# Side-chain recognition between a minibinder and a radical SAM protein

The target was a bacterial radical SAM protein of the TIGR01212 family.

Target sequence: MTHVVRSRYNSYGAYLKERFGCRVYKVIVDAGFTCPNRDGTVAVGGCTYCNNDSFRPEAVDRLRPIREQVASGIEYLRRRYRARKFIVYFQPFTNTYAPLERLIPLYESALDHPEVIGLAVGTRPDCVDDAKIAWFEALARTSFVTLEYGLESIYDRTLARINRGHDYAAWLDAVARTRGRGIHLCAHLILGFPWESRDEMLAMAPALSGVGIDFLKLHHLHVVRHTALGREYQREPFPVLAYQEYLDLVAEFLERLNPAIRLERLFGLAPDSELIAPRWGKTKAEIQHDIEQNLAQRDTYQGRLYAERREIDPVAGRGPRLRQVEAVTGGEHASGKRRPPELHGRGEVS

Starting binder sequence: MKLEELGFVYIKTLTKDEIIEKLRYVLGPEKLFELVPEKDGDIKYLFIEYLNSDDDDEQPFVAELNPDDPNKWDVYDQDPDVEASLFI

Folding the sequences together gives this model.
Amino acid sequence: MTHVVRSRYNSYGAYLKERFGCRVYKVIVDAGFTCPNRDGTVAVGGCTYCNNDSFRPEAVDRLRPIREQVASGIEYLRRRYRARKFIVYFQPFTNTYAPLERLIPLYESALDHPEVIGLAVGTRPDCVDDAKIAWFEALARTSFVTLEYGLESIYDRTLARINRGHDYAAWLDAVARTRGRGIHLCAHLILGFPWESRDEMLAMAPALSGVGIDFLKLHHLHVVRHTALGREYQREPFPVLAYQEYLDLVAEFLERLNPAIRLERLFGLAPDSELIAPRWGKTKAEIQHDIEQNLAQRDTYQGRLYAERREIDPVAGRGPRLRQVEAVTGGEHASGKRRPPELHGRGEVS
Amino acid sequence: MKLEELGFVYIKTLTKDEIIEKLRYVLGPEKLFELVPEKDGDIKYLFIEYLNSDDDDEQPFVAELNPDDPNKWDVYDQDPDVEASLFI
Repeated sequence: MTHVVRSRYNSYGAYLKERFGCRVYKVIVDAGFTCPNRDGTVAVGGCTYCNNDSFRPEAVDRLRPIREQVASGIEYLRRRYRARKFIVYFQPFTNTYAPLERLIPLYESALDHPEVIGLAVGTRPDCVDDAKIAWFEALARTSFVTLEYGLESIYDRTLARINRGHDYAAWLDAVARTRGRGIHLCAHLILGFPWESRDEMLAMAPALSGVGIDFLKLHHLHVVRHTALGREYQREPFPVLAYQEYLDLVAEFLERLNPAIRLERLFGLAPDSELIAPRWGKTKAEIQHDIEQNLAQRDTYQGRLYAERREIDPVAGRGPRLRQVEAVTGGEHASGKRRPPELHGRGEVS
Repeated sequence: MKLEELGFVYIKTLTKDEIIEKLRYVLGPEKLFELVPEKDGDIKYLFIEYLNSDDDDEQPFVAELNPDDPNKWDVYDQDPDVEASLFI
């Protein structure tokens, strides 16, 4: 009865379950958008690791209305999972890549269902403007709103190599314009590009720790069929992360990450039919368990090596004071308030 | 509705005993469960019933009966970011 399993990282899923009283499920919808790095606006060909066309099996003109996609997904999840609360996730392509007046009806139709508690919108940092951000800010007063600005890497050479069509500075600007408005911000990182060193991958944890994101998705690099990267790999295989290597990399990354940032995922999955490498032979549940076991065996936790940083004011010549951060690994305690660790940045955490 | 439309990714085809083995590994010795066969129309699937937790409703994966082998189950995990991992 009294055995308490320690949490060694700050889980997004646990956060939602605590906040909303049950597991919250995502209902994925396809609104028929494309991306500016595909249509010639900033680039052509799309990201080199991406096979979005393989994941959109229907022609765009045959997509069902958003309201119908939501209703169908909710009914399935209610029947099979006894699901009760949902976030509608505009996931494929760039979901703010239209004038605001065309976006609003789509987002509102997703929110009409009474069991939908909020919205998550996957987009690019170069596809939001002040009017869109203001609209999401207003929505966030009554709904759980997340904007996911794709990043993949903080290194401009990587962003260019994978054909993102923007740089890290553009991503930082989008985050700065969005933060502090009640909108939750999520970054997505890929670990394991063969031209990034282990030290470069680990350095992204402290780099993202102070920029104002709420959530982080970690994903190991997948080499998949029908992509430019996949064709490159098949011609001349390059190293990909081995399983234990990834477990250790995630542990070390989490040690350096601000403990207030909630991890939405620690790894990704690819369809077996599309995956070329790596082939670890593990289920999602096994990978999740093994990551947690590795943290426990190391006796480590998110934020153990995190040091508070603040922006230095170049005019005044003095940076902000560092703050202490409470460790995440203290475990869940019944009914008592827990103070998140305060190690760096934004204010006391009680 | 197809599982792929909800962001589920096929992982592997396993026997019921293999699924139990993997669940015991990931859930640990303190979580007691049963795999309960259920139906949704013509689709037969396994639901995880937790025996010693009042508030545990987590289904770590979906297992649907393989159409070609009545002793095997097609295992899927939900990854709503499959296109994001290939797209974002």

All structures and binding effects described here were computed, and none should be taken as an experimental finding.

## The target helix bearing Y76 and Y81

The first step made two swaps in the binder, P60L and V62N, and predicted binding rose. On the binder's fourth strand, V62 had rested against target Y81, whereas N62 hydrogen-bonded to target Y76 and R80. Loop residue P60 had only grazed target A285, and L60 found no lasting partner. The binder shifted, its E58 gaining a salt bridge to target R23 and its P80 leaving target I28.

An amide plausibly suited the polar ends of tyrosine and arginine, although removing a proline could also have relaxed the loop. Both swaps were carried into the parent, the running best design on which each step was built.

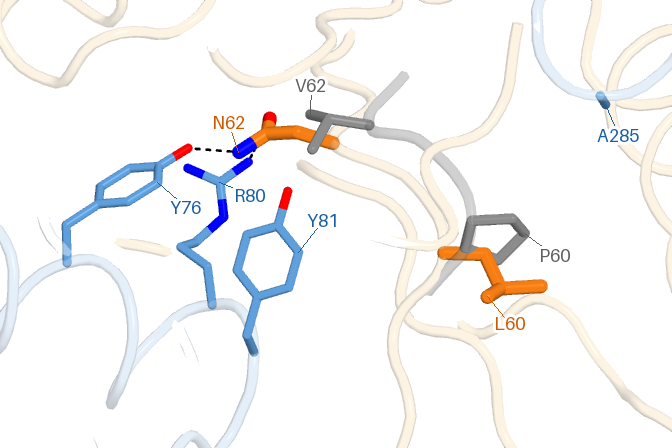
V62N and P60L near target Y76, R80, Y81 and A285, with old side chains in gray, new ones in orange and target residues in blue. The close-ups each come from a single predicted structure, whose polar contacts are dashed; a bond that most other predictions lack is treated as absent in the text.

For Q59D with E83L, the model indicated greatly impaired binding, and the parent stood. Binder Q59 had leaned on target Y81 from a loop, while E83, in the binder's second helix, had only brushed target E264 and R265. The variant could not be placed reliably, so there were no new contacts to show which swap was responsible.

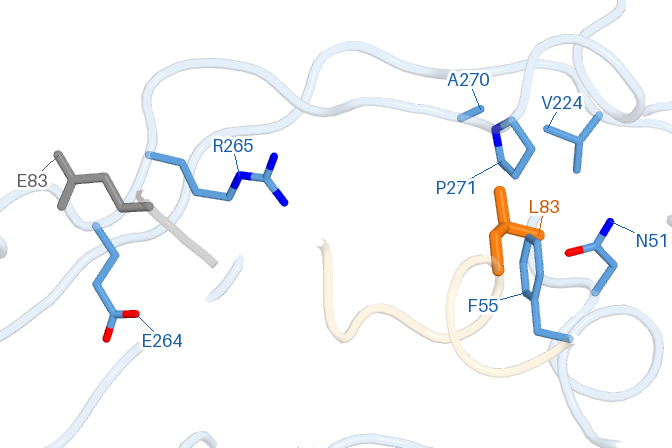
E83L laid onto the parent's pose, near target F55, V224, E264 and R265.

## The binder's two helices

Predicted affinity for Y25I with F61I was severely compromised, and neither swap was kept. In the first helix, binder Y25 had lain against target H289 and hydrogen-bonded to target D290. Binder F61, in a loop, had made only glancing contact with target Y81. Isoleucine offers neither a ring nor a hydroxyl, so losing the tyrosine was a reasonable suspect, but the variant had no dependable pose and the swaps were not separated.

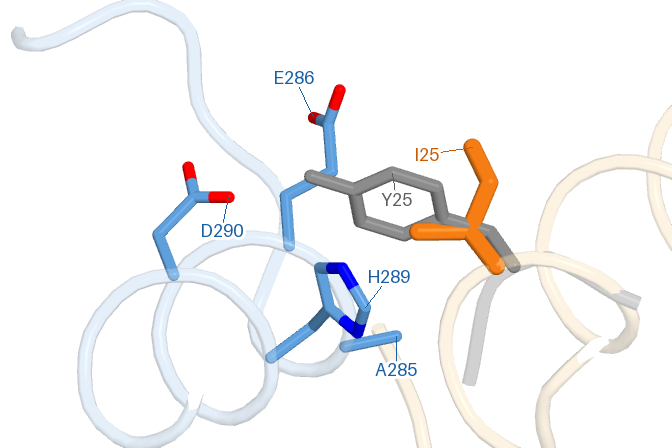
Y25I laid onto the parent's pose, beside target A285, E286, H289 and D290.

The pair D79I and D81M was modelled as a roughly affinity-neutral change. In the second helix, binder D81 had hydrogen-bonded to target Y89 and Q91 and formed a salt bridge with R265; M81 instead packed against target F55 and Q91. Binder loop position 79 went from marginal contact with target I28 and R265 to packing against F55 and P271. The pose moved, and binder L3 lost target Y76. New nonpolar contacts may have offset the lost polar ones. The parent kept both aspartates.

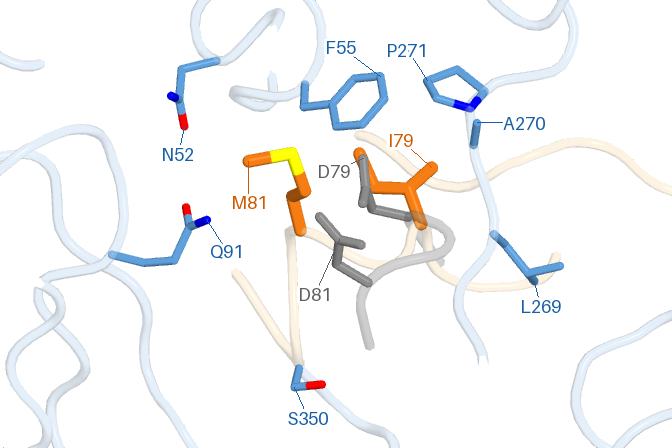
D81M and D79I near target F55, Q91, L269 and P271, with the parent laid onto the new pose.

Taken on its own, I88T appeared about binding-neutral in the prediction. The binder's terminal isoleucine had lacked a steady partner, whereas threonine met target F93 and T123 and made a backbone-to-backbone hydrogen bond with G150. In the shifted pose, binder D79 also gained a salt bridge to target K284. These added contacts brought no clear advantage, and the swap was set aside.

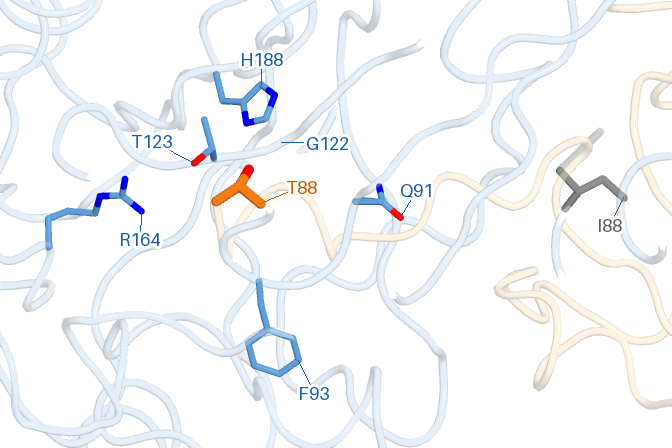
I88T near target F93, T123, R164 and H188, with the parent laid onto the new pose.

## The loop around Q59 and the binder's fifth strand

Given Q59M and D77H, predicted binding dropped steeply, and the parent was retained. Binder D77, on the fifth strand, had packed against target L269 and K284 and formed a salt bridge with that lysine, while binder Q59 had touched target Y81. A mostly neutral histidine would be expected to give up the salt bridge, but no trustworthy pose emerged, and the methionine may have contributed too.

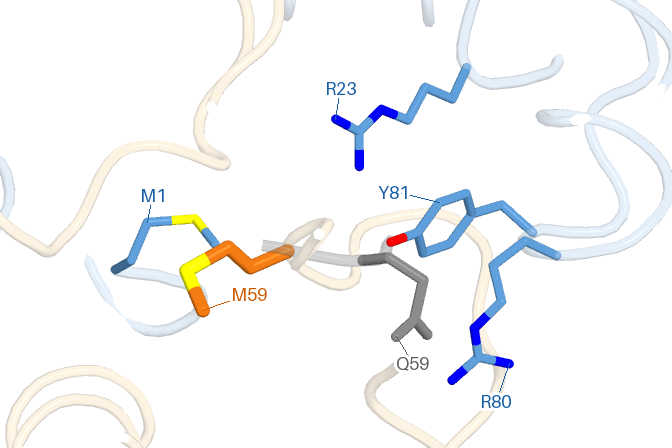
Q59M with target R23, R80 and Y81.

The model's output for Q59E alone was impaired binding, so glutamine stayed. E59 still lay against target Y81 and also reached target R339, but the binder moved and its E58 lost the salt bridge to target R23. Glutamate nearly matches glutamine in shape, which suggested that this already acidic loop was better served by a neutral amide. The earlier pairs that replaced Q59 were consistent with that reading, without proving it.

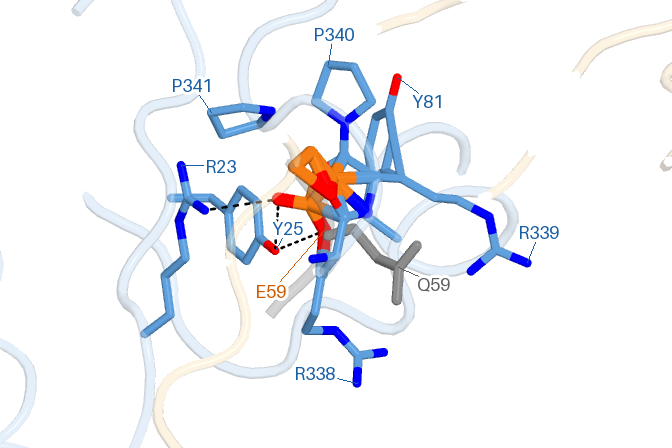
Q59E with target R23, Y25, Y81 and R339.

Predicted affinity for Q78Y was greatly improved, and this variant became the parent. On the fifth strand, Q78 had scarcely reached target K26 and L77. Y78 packed against L77, hydrogen-bonded to the backbone of K26, and used its own backbone to bond with target K284. As the pose adjusted, binder D81, V82 and I88 gained contacts with target R265, P271 and G150, respectively.

The gain belonged to this swap alone. The rigid ring probably filled space that glutamine had left open beside the leucine, while holding a hydroxyl within reach of the target's main chain.

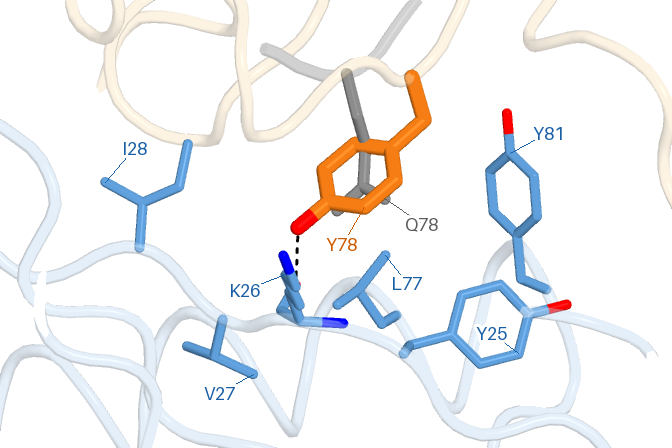
Q78Y among target Y25, K26, I28, L77 and Y81.

## The binder's sheet and second helix

Y10H with F47L was computed to be an affinity-reducing change and was not kept. On the first strand, binder Y10 had packed against target D272, whereas H10 met it through a hydrogen bond between backbones. On the third strand, F47 had lain against target R82, but L47 had no stable contact.

The binder shifted, gaining some packing but losing the salt bridge from its D40 to target R80 and the hydrogen bond from its N62 to target Y76. Either large ring may have helped to seat the sheet.

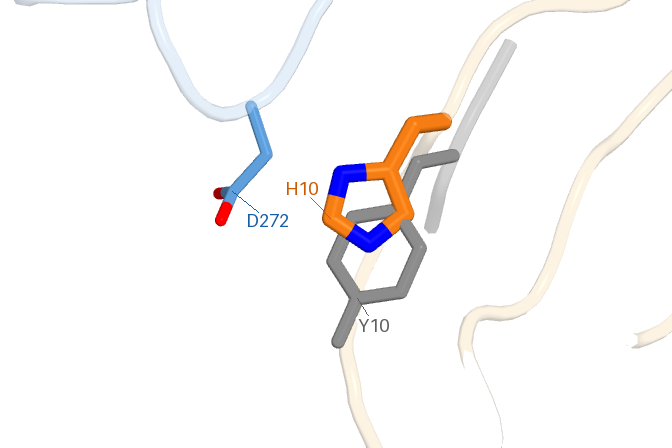
Y10H beside target D272.

Taken together, K2S and E83K appeared to favor binding in the model, and both entered the parent. Binder position 2 had no persistent target contact before or after. In the second helix, E83 had rested on target V224, whereas K83 lay against target F55 and Q91. Binder I88 also moved from target G150 to Y49.

Lysine's long aliphatic stem may have suited the phenylalanine, and no new salt bridge appeared. The contacts pointed to position 83, but neither swap was tested alone.

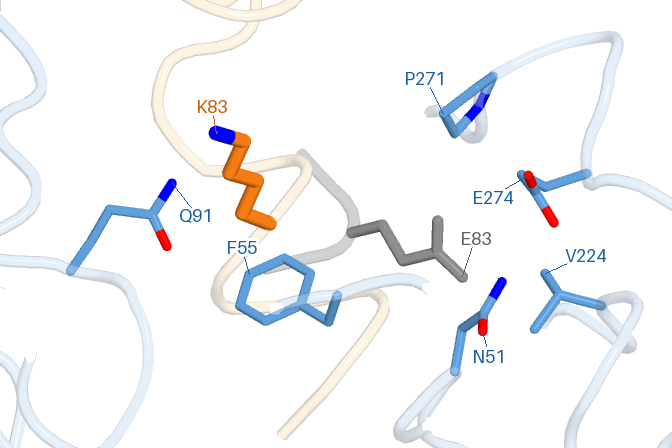
E83K with target F55, Q91, V224 and P271.

With Y10F and V82G, predicted binding stayed about level, and the parent was unchanged. F10 packed against target D272 just as tyrosine had, suggesting that the hydroxyl was dispensable. Binder V82 had touched target P271, while G82 only skimmed R265. Elsewhere, binder S85 lost its hydrogen bond to target R265, and binder D81 gained a salt bridge to target K26, so gains and losses may have cancelled.

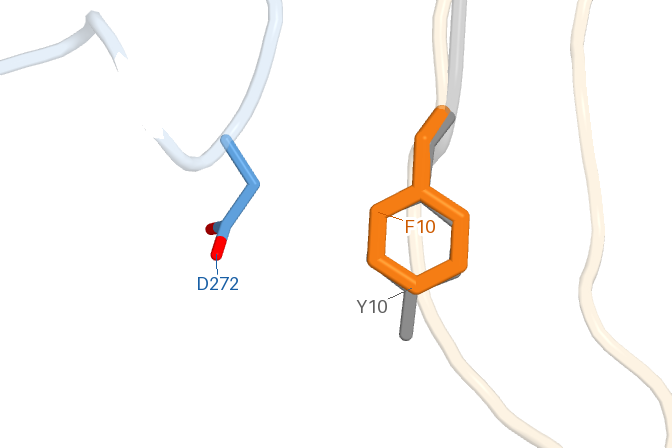
Y10F beside target D272.

## The target surfaces around H289 and K217

For L6R with V26A, the model returned greatly impaired binding, and the pair was dropped. Binder loop position 6 contacted target Y76 as either leucine or arginine. In the first helix, V26 had nestled against target A285, E286 and H289, with a backbone hydrogen bond to H289, but A26 held none of these contacts.

The pose changed, separating binder K12, S85 and F87 from target G281, H219 and C50, respectively. Alanine was probably too small to anchor the helix, although a cost from the arginine could not be excluded.

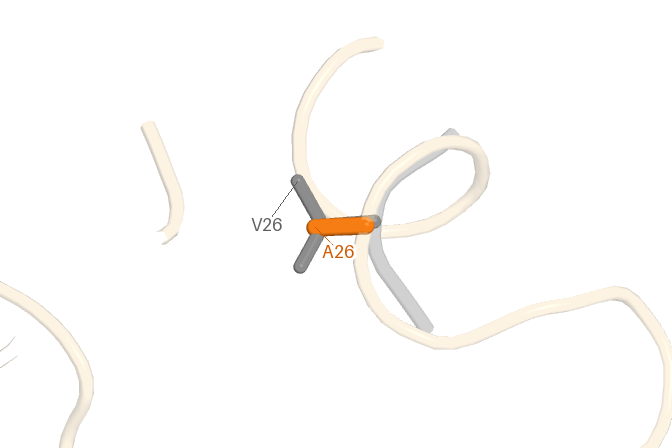
V26A with the parent laid onto the new pose and no target residue close enough to be drawn.

Predicted affinity for D81A was compromised, and aspartate was retained. Binder D81 had packed against target Y89, K217 and R265, hydrogen-bonding to Y89 and forming a salt bridge with K217, despite the nearby negative charges of target E148 and E264. A81 made only a backbone hydrogen bond to target Q91.

Methionine had been tolerated here alongside D79I in an earlier parent, so charge was not necessarily essential. More likely, alanine supplied neither polar bonds nor enough bulk to replace them.

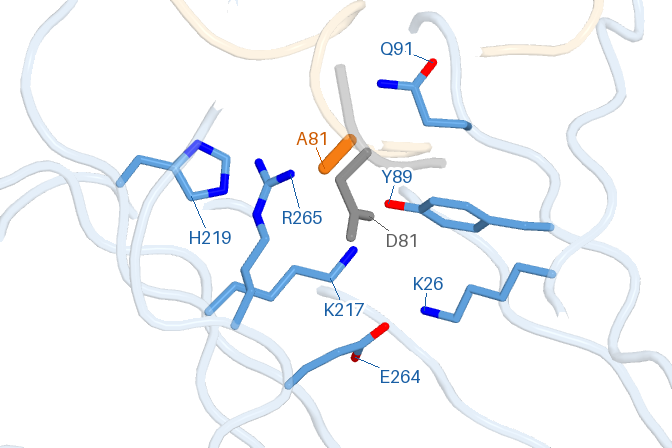
D81A among target Y89, Q91, K217, E264 and R265.

F61Y with S85Y was modelled as a strongly affinity-reducing change, and the parent stood. Binder F61 had hardly met target Y81, whereas Y61 packed against target T283 and A285 and hydrogen-bonded to T283. In the second helix, S85 had fitted against target H219 and hydrogen-bonded to R265. Y85 made only faint contacts with target Y49, C50 and L269 through P271, and binder I88 lost target Y49. Tyrosine may have been too large for the serine's niche, though its effect was not isolated.

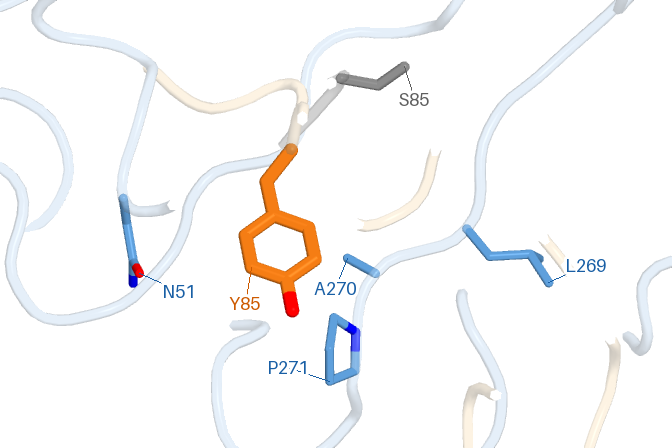
S85Y near target N51, L269, A270 and P271, with the parent laid onto the new pose.

## The interface as a whole

The best design carried K2S, P60L, V62N, Q78Y and E83K. Its predicted binding was far better than that of the starting binder, and its interface was modelled with confidence.

Final binder sequence: MSLEELGFVYIKTLTKDEIIEKLRYVLGPEKLFELVPEKDGDIKYLFIEYLNSDDDDEQLFNAELNPDDPNKWDVYDYDPDVKASLFI

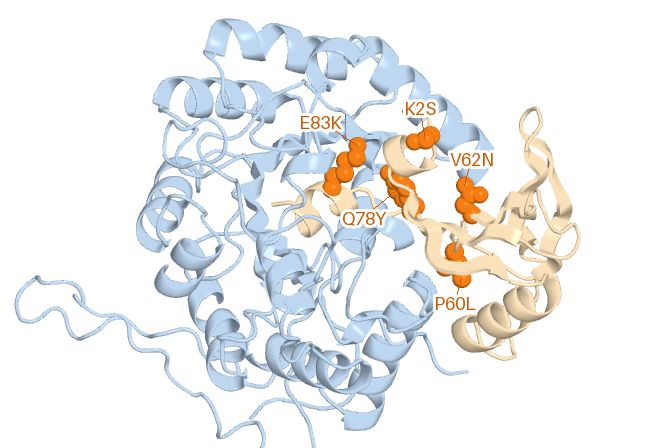
The final complex, with the target in pale blue, the binder in pale orange and side chains that differ from the start as orange spheres.

The predictions most clearly favored tyrosine at binder position 78, where it packed against target Y25 and L77 and bonded to the backbone of K26. Single swaps also supported glutamine over glutamate at 59, and aspartate over alanine at 81, facing target Y89 and K217.

Paired swaps gave less direct support to an amide at binder position 62 for target Y76 and R80, lysine at 83 for target F55 and Q91, and a small polar residue at 85 for target H219 and R265. They likewise favored keeping binder Y25 and V26 against the target's H289 helix, aspartate at 77 beside target K284, and six-membered aromatic rings at 10 and 47.

The changes to avoid, according to the predictions, were those that shortened well-seated side chains, added negative charge at 59 or brought bulk to 85. Extra contacts alone, such as those made by threonine at the binder's tail, were not enough to improve predicted binding.